# Designing a minibinder for a phosphoribosyltransferase domain

The target is a phosphoribosyltransferase domain-containing protein from a Magnetococcales bacterium, and the sequence used may be just one domain of it. The binder is a 94-residue minibinder.

Target sequence: MMVRNKQSEPLAEMRPLIDQEHLQSCITEIARMILIDFANGHHSGHSPVIVVAMKSGFMFAADLLKALNQPWPVVFAWPRQDGIPMVIEGETLIRGRDVIVVDALMDSGGSQKRLHAWLMQHHAASVRFAILLHKTVDPSVLVPVFYLGFEVPDVRLVGYGLDEEQEYRGMAAVHTWWQQA

Starting binder: MSEEKYEESTVYNNFILPYDKPEGMTEEEVREKLVEEARELARRVVERHGLPESVLDDMKEAVQRQFDEFIEEGPGDYFLFSLTFPYLRPVPSN

Predicted complex (target, then binder):
Amino acid sequence: MMVRNKQSEPLAEMRPLIDQEHLQSCITEIARMILIDFANGHHSGHSPVIVVAMKSGFMFAADLLKALNQPWPVVFAWPRQDGIPMVIEGETLIRGRDVIVVDALMDSGGSQKRLHAWLMQHHAASVRFAILLHKTVDPSVLVPVFYLGFEVPDVRLVGYGLDEEQEYRGMAAVHTWWQQA
Amino acid sequence: MSEEKYEESTVYNNFILPYDKPEGMTEEEVREKLVEEARELARRVVERHGLPESVLDDMKEAVQRQFDEFIEEGPGDYFLFSLTFPYLRPVPSN
């Protein structure tokens, strides 16, 4: 939450956490693993479908798709207040397909679990998650994370698609708020 | 046999820890503290993949080497390090 309306308490200093070079190196490696996995016959006879978890995942997905450089279908998933994701144009494209979910942040795993359930309900042949940032709070959440960028501490994160009050999404690196004494 | 088959593979994970050097701590004490914190983060990966805890014993030197490089290169506010883990992943069966 932004700290506006409290002039006696300045905002915490924002500092880079993961720079562009580390992000790109990581994304290149994730793309290589995905390509190897699908070249080794772990697919349903069709190319996989990429499901981008919006909004926070858009920067990660753009760079990952460029690194993959494949003609694979891409669809977008949006959270809803009722907890049921809206996967735009996904209902016909998901059936019988291998799915790779691209998501920027896994904290509790709740949103990933709901999207996974939706995909299985719509008869995906398989589901794999590519998660850029993982804040592990409770290891009991079971979703198939095959591709992971960074295990990060439980700190506030912004940039590279991640927001606070819809701000900061367009910053090129991942940043955190440095807590002051 | 139609039993589920697995293959050995590796998981490459990147980790980030806050770096803090409190007044009164030696560099070696900070190093030791960070190695223990790194071990705890790595435990999350071990639990997620069902690996034996003995895998964690092999990681101490890798963390220490990367920490020494981090210090030599001019440390920032966060220590970024990477570890590889063995795991079994399923392969399609007939």

The site on the target spans a helical face from His22 to Asp37, strand residues including Arg15, Leu17, Ile18 and Thr176, and loops that include His42 and the stretch from Val145 to Val155.

Every structure and every effect on binding described here is a computer prediction, with nothing measured. All mutations are in the binder, and each mutant is compared with the template, the best design up to that point.

## 1. N13Q + L80M

What happens when a side chain on each of the binder's strands is lengthened?

Prediction: The mutant comes out ahead and becomes the template. Asn13, on the first strand, only grazes the target, whereas Gln13 rests against target Leu148 and hydrogen-bonds to the backbone of Leu148 and Gly149. On the second strand, Met80 keeps the leucine's contacts with target His22 and Phe150 and adds Ile18. Extra reach may help at either position, but the pose also shifts, and neither mutation can take the credit alone.

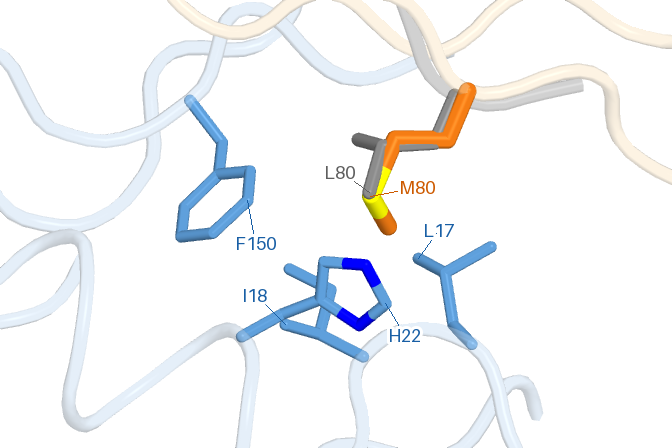
L80M near target Leu17, Ile18, His22 and Phe150, with the old side chain in gray, the new one in orange and target residues in blue. Each close-up shows one of several predicted models, with close polar atoms joined by dashes; the text goes by what most predictions agree on, which may be fewer bonds.

## 2. F15Y

Does a hydroxyl on this first-strand ring make a difference?

Prediction: The mutant is a better predicted binder, and Tyr15 joins the template. Either ring lies against target Glu151, but neighboring binder Asn14 now gains a backbone-to-backbone hydrogen bond with target Gly149. The more polar ring may suit its acidic neighbor and help the strand settle.

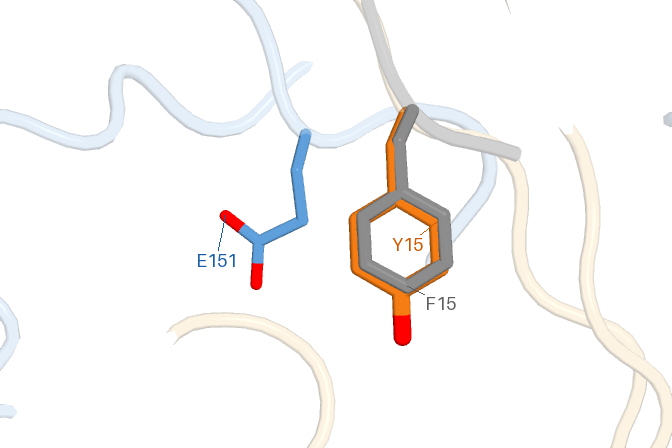
F15Y beside target Glu151.

## 3. D77I + Y78R

How does the binder fare with isoleucine in a loop and arginine in the adjoining second strand?

Prediction: It falls far behind, and the template stays. In the template, Asp77 forms a salt bridge with target Arg15, while Tyr78 covers target Leu17, Pro153 and Thr176. The mutant cannot be placed on the target with confidence. Losing the charge pair could explain this, as could bringing a positive charge to a largely nonpolar patch near Arg15.

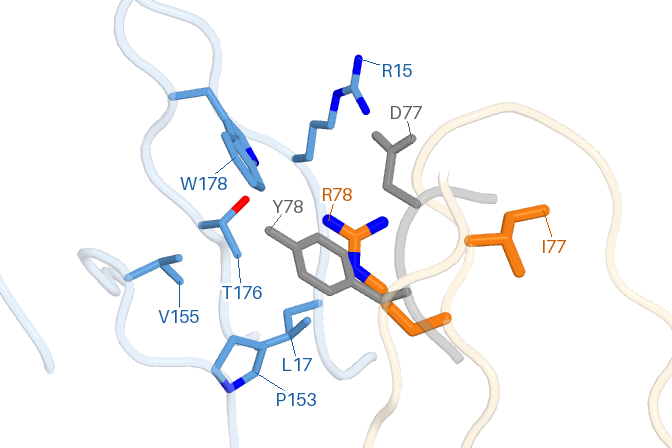
D77I + Y78R with target Arg15, Leu17, Pro153, Val155, Thr176 and Trp178.

## 4. N14S + F85Y

What follows from a smaller polar residue on the first strand and an added hydroxyl on the second?

Prediction: The pair is predicted to bind more weakly and is dropped. Ser14 keeps the backbone pairing with target Gly149 and Glu151 and the contact with Phe150, but lacks the asparagine's side-chain bond to Gly149. Residue 85 has no lasting target contact in either form. This mutant alone cannot show which change is costly.

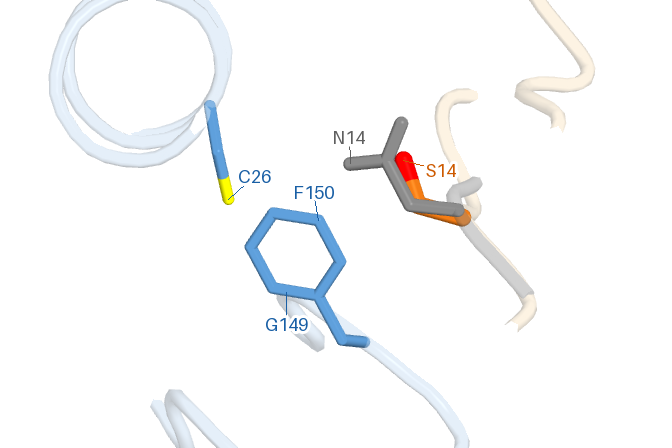
N14S with target Cys26, Gly149 and Phe150.

## 5. D57E

Does lengthening an acidic side chain in the second helix matter?

Prediction: The mutant comes out behind and is set aside. Neither aspartate nor glutamate holds a contact with the target, yet first-strand hydrogen bonds to target Arg32 and Gly149 disappear. The effect seems indirect, and the contacts do not reveal its cause.

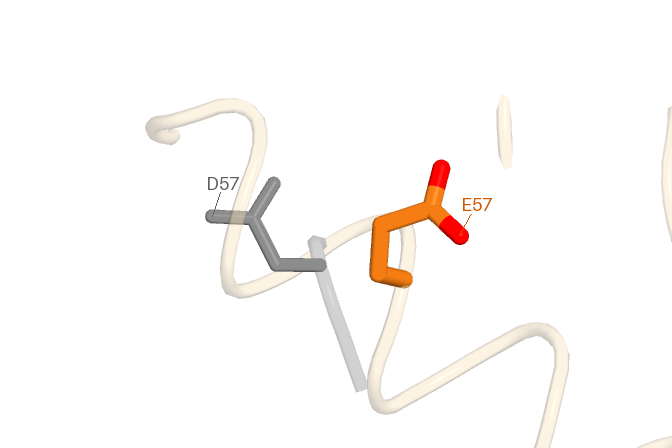
D57E, with no target residue close enough to draw.

## 6. L41Y + P92A

What about tyrosine in the first helix together with alanine in the C-terminal loop?

Prediction: This is a poorer predicted binder, so the template is unchanged. Tyr41 touches target Thr136, as leucine does, and adds a hydrogen bond to it. Ala92 sits against target His42, which the proline only brushes. Meanwhile, binder His49 loses target Phe146. New local contacts do not guarantee a better interface overall.

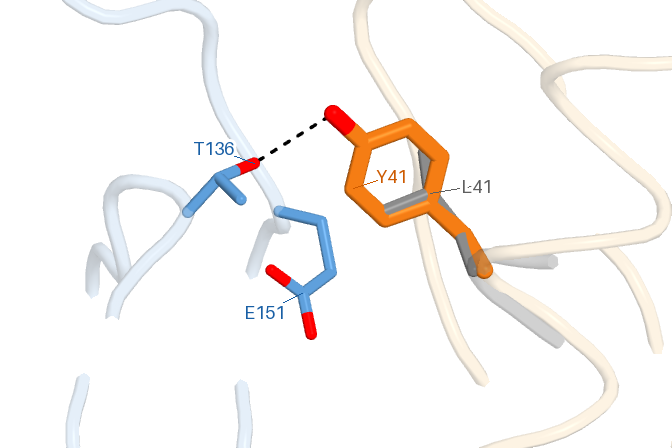
L41Y near target Thr136 and Glu151.

## 7. I16K + P18I

How does the first strand respond to lysine and isoleucine at these positions?

Prediction: The combination is predicted to be severely damaging and is discarded. Template Ile16 nestles among target Leu17, Ile18, Phe150, Val152 and Pro153 while its backbone pairs with Glu151, and Pro18 rests on target Pro153. No reliable pose emerges for the mutant. Burying lysine's charge in that hydrophobic cluster is a likely cost, though removing the proline may contribute.

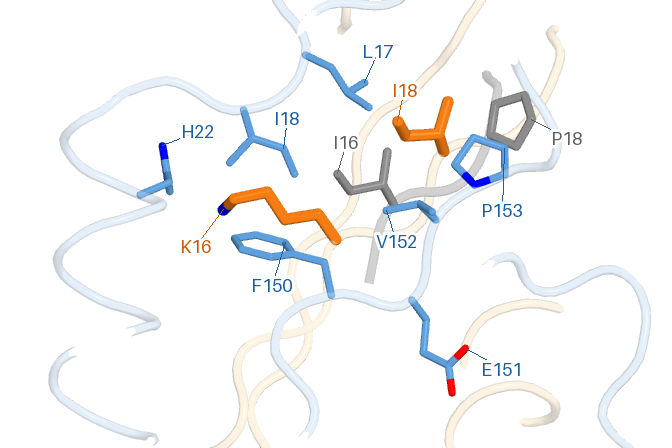
I16K + P18I, laid onto the template's pose, with target Leu17, Ile18, Phe150, Val152 and Pro153.

## 8. E8L

What if a glutamate early in the first strand becomes hydrophobic?

Prediction: Binding is predicted to weaken, and Glu8 stays. Neither side chain engages the target steadily. However, binder Glu7 now lies close to the like-charged target Asp37, and binder Ile16 loses target Phe150. The strand may be sitting less comfortably.

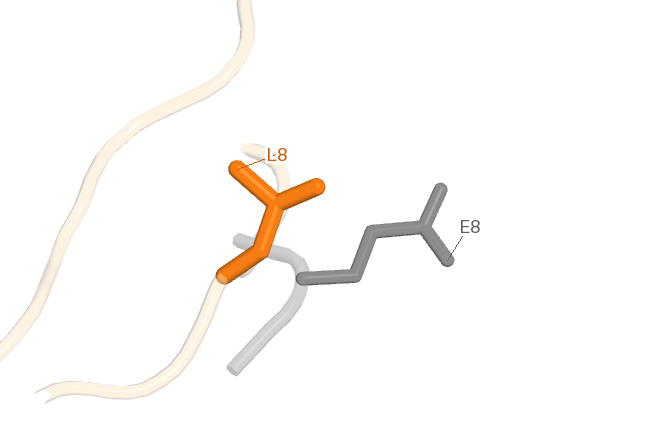
E8L, with the old binder laid onto the new pose and no target residue close enough to draw.

## 9. Y15F + L41Y

What results from moving a tyrosine from the first strand to the first helix?

Prediction: The mutant ends up behind the template, which is retained. Tyr41 again hydrogen-bonds to target Thr136, and Phe15 still lies on target Glu151. The backbone pairing of binder Asn14 with target Gly149, which arrived with Tyr15, is gone. That fits a role for the hydroxyl at 15, although Tyr41 may share the blame.

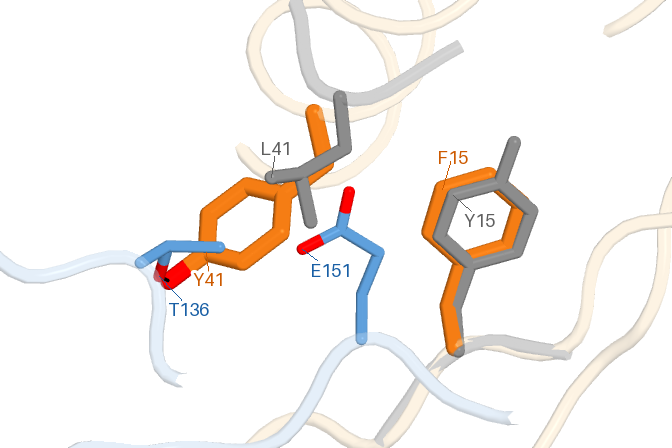
Y15F + L41Y with target Thr136 and Glu151.

## 10. H49Y + R89Y

How do tyrosines in the first helix and second strand affect the design?

Prediction: The mutant is a far poorer predicted binder and is not kept. In the template, His49 leans on target Phe146 and Arg89 makes a salt bridge with target Asp37. The mutant's placement is too uncertain to read contacts from. Tyrosine cannot replace arginine's charge, which is a plausible cause, but a bulkier ring at 49 could also interfere.

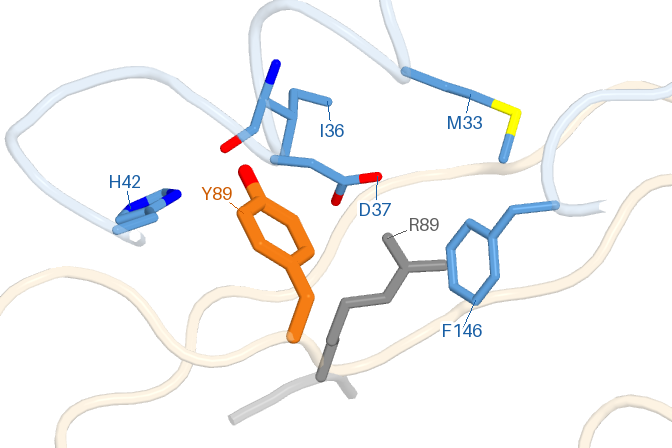
R89Y, laid onto the template's pose, with target Met33, Ile36, Asp37, His42 and Phe146.

## 11. V30A

What does trimming a valine in the first helix do?

Prediction: It is predicted to be damaging, so Val30 remains. Neither residue keeps hold of the target. Farther along the helix, Arg44 loses its salt bridge with target Glu151, and Arg48 comes away from target Val145 and Phe146. The valine may help position the helix within the binder.

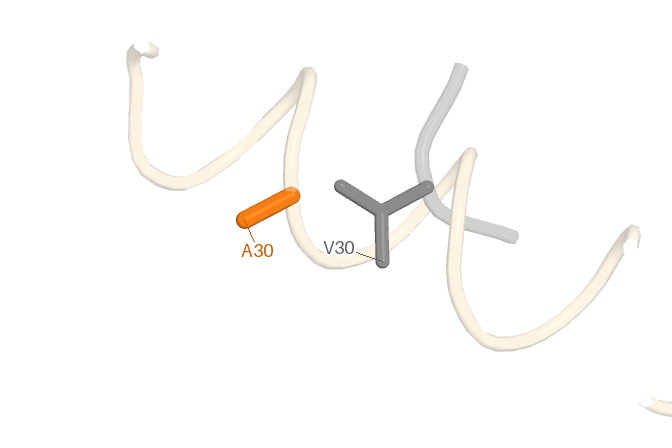
V30A, with no target residue close enough to draw.

## 12. S9A + Q13N

What happens when two first-strand side chains get smaller?

Prediction: The mutant lands far behind, and both mutations are dropped. Residue 9 has no regular target partner either way. Asn13 still touches target Leu148 but lacks glutamine's hydrogen bonds to the Leu148 and Gly149 backbone. The pose shifts, separating binder Ile16 from target Val152 and binder Pro18 from Pro153. This fits a benefit from glutamine's reach, though S9A is never tested alone.

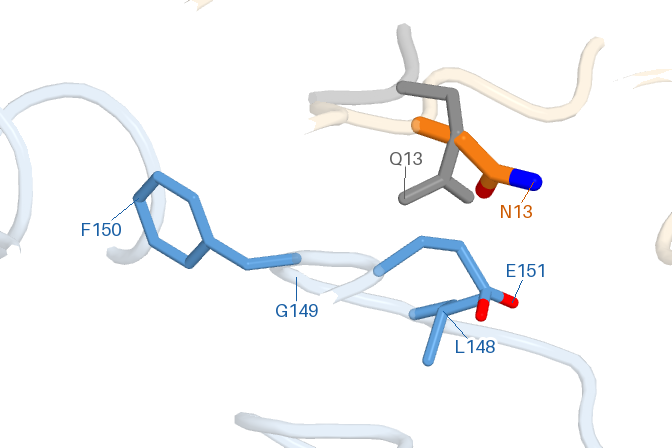
Q13N with target Leu148, Gly149, Phe150 and Glu151.

## 13. T10L + Y15F

How does the first strand fare with two fewer hydroxyls?

Prediction: The mutant is predicted to bind more weakly, leaving the template in place. Thr10 has a backbone hydrogen bond to target Arg32, whereas Leu10 has no consistent contact. Phe15 stays on target Glu151, but binder Asn14 again loses its backbone pairing with target Gly149. The repetition supports tyrosine at 15 without ruling out a cost from Leu10.

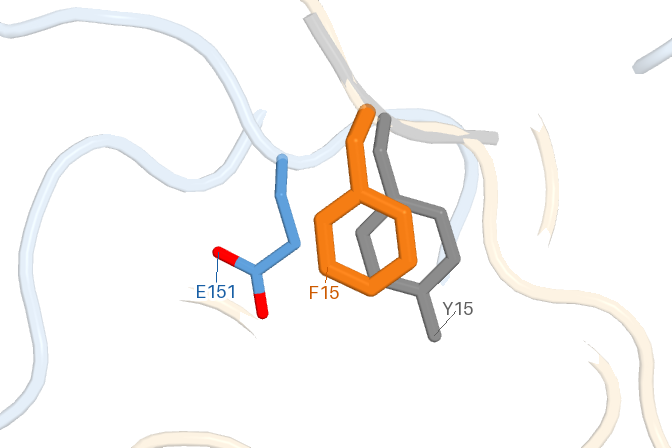
Y15F beside target Glu151.

## 14. N14S + V55L

What does serine at 14 do alongside a larger hydrophobic residue in the second helix?

Prediction: The pair is predicted to bind more tightly and forms the new template. Ser14 gives up the asparagine's side-chain bond but keeps the backbone pairing with target Gly149 and Glu151. Binder Tyr12 now lies against target Cys26 and Gly149, Thr10 trades its hydrogen bond to target Arg32 for packing, and Gln13 loses its bond to Gly149.

Residue 55 stays clear of the target as valine or leucine, so any benefit there is probably internal. Since Ser14 also appears in the weaker mutant 4, the gain cannot be assigned to it alone.

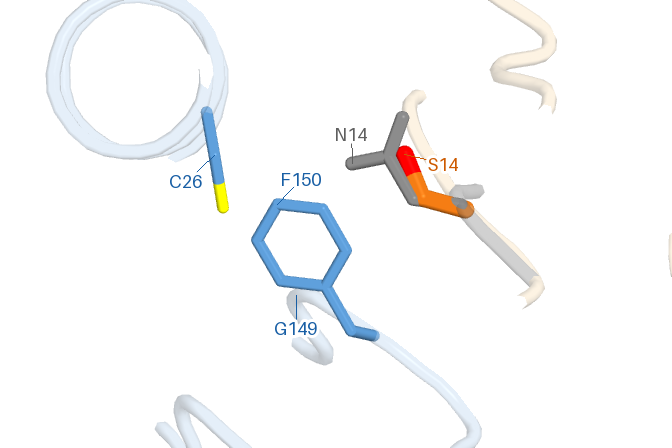
N14S with target Cys26, Gly149 and Phe150.

## 15. P52S

What if the proline in the loop between the helices becomes serine?

Prediction: The change is predicted to be strongly damaging and is not adopted. Neither residue has a persistent target contact. Some contacts return elsewhere, but the newly gained packing of binder Thr10 and Tyr12 is lost. Proline's rigid ring may help hold the binder in shape.

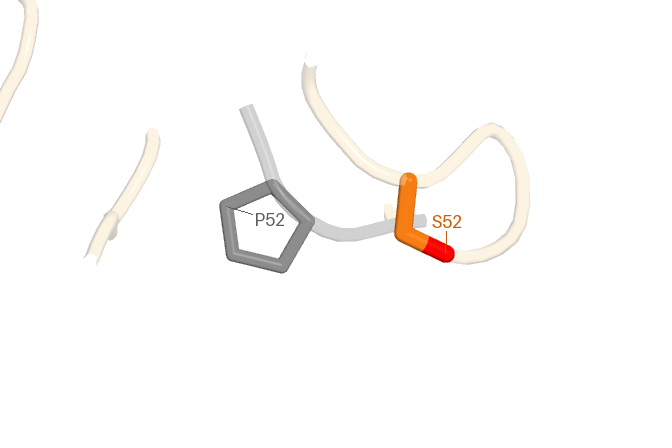
P52S, with the old binder laid onto the new pose and no target residue close enough to draw.

## 16. E4K + L41T

What comes of reversing a charge near the N-terminus and placing threonine in the first helix?

Prediction: The mutant is a much poorer predicted binder, and the template stands. Neither position has a steady target contact before or after. Binder Thr10 again stops packing against target Arg32, and Tyr12 leaves Cys26 and Gly149. Threonine suits helices less well than leucine, but the contacts do not single out either mutation.

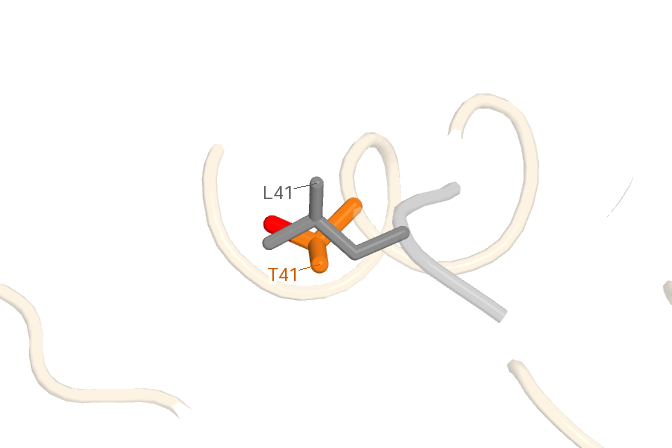
L41T, with no target residue close enough to draw.

## 17. F85Y

What does this second-strand hydroxyl do on its own?

Prediction: It puts the mutant far behind, so Phe85 is retained. Neither ring holds a target contact, leaving the interface without an explanation. The hydroxyl may disturb the binder's own packing. In hindsight, F85Y may also account for mutant 4's decline, although the template differs.

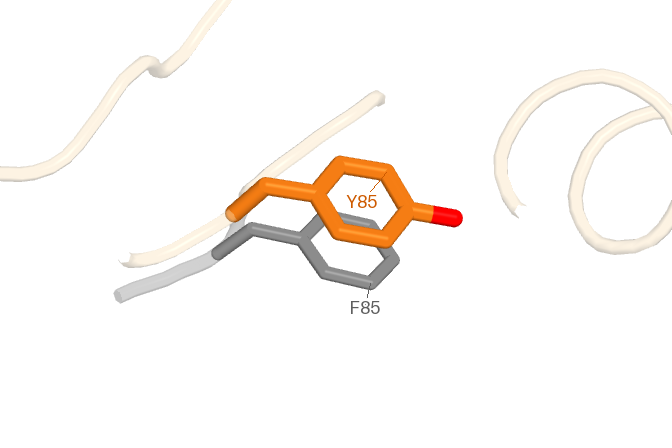
F85Y, with no target residue close enough to draw.

## The resulting design

Mutant 14 is the best overall, carrying N13Q + N14S + F15Y + V55L + L80M. It comes out far ahead of the starting binder in the prediction, with a confidently modelled interface.

Final binder: MSEEKYEESTVYQSYILPYDKPEGMTEEEVREKLVEEARELARRVVERHGLPESLLDDMKEAVQRQFDEFIEEGPGDYFMFSLTFPYLRPVPSN

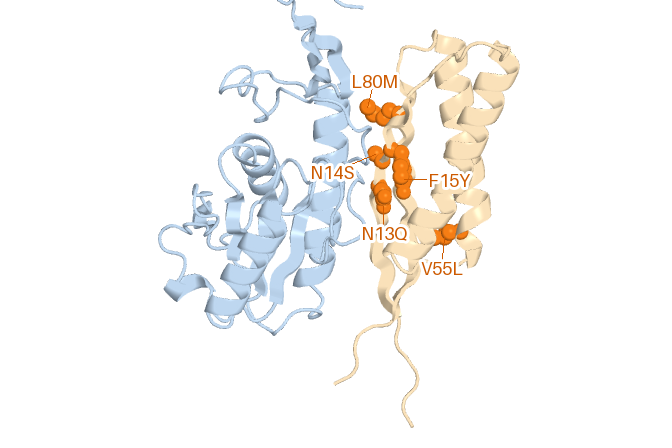
The whole final complex, with the target in pale blue, the binder in pale orange and side chains that differ from the start as orange spheres.

## What this target wants from a binder

The predictions favor a binder strand that pairs, through the backbone of residues 14 and 16, with target Gly149 and Glu151. Serine can serve at 14, and tyrosine is preferred to phenylalanine at 15. Glutamine at 13 is favored over asparagine, though only in paired mutations, and its hydrogen bonds do not persist in the final model.

The favored designs cover the target's hydrophobic patch of Leu17, Ile18, Phe150, Val152 and Pro153 with nonpolar or aromatic side chains: Ile16, Pro18, Tyr78 and Met80. Binder Thr10 and Tyr12 extend the packing onto the target helix. At the edges, acidic Asp77 meets target Arg15, and basic Arg89 meets target Asp37.

The predictions argue against putting charges into the hydrophobic patch or removing those salt bridges, though each such change is tested alongside another. They also favor keeping Val30, Pro52, Asp57, Glu8 and Phe85, where single substitutions weaken predicted binding even without a steady target contact.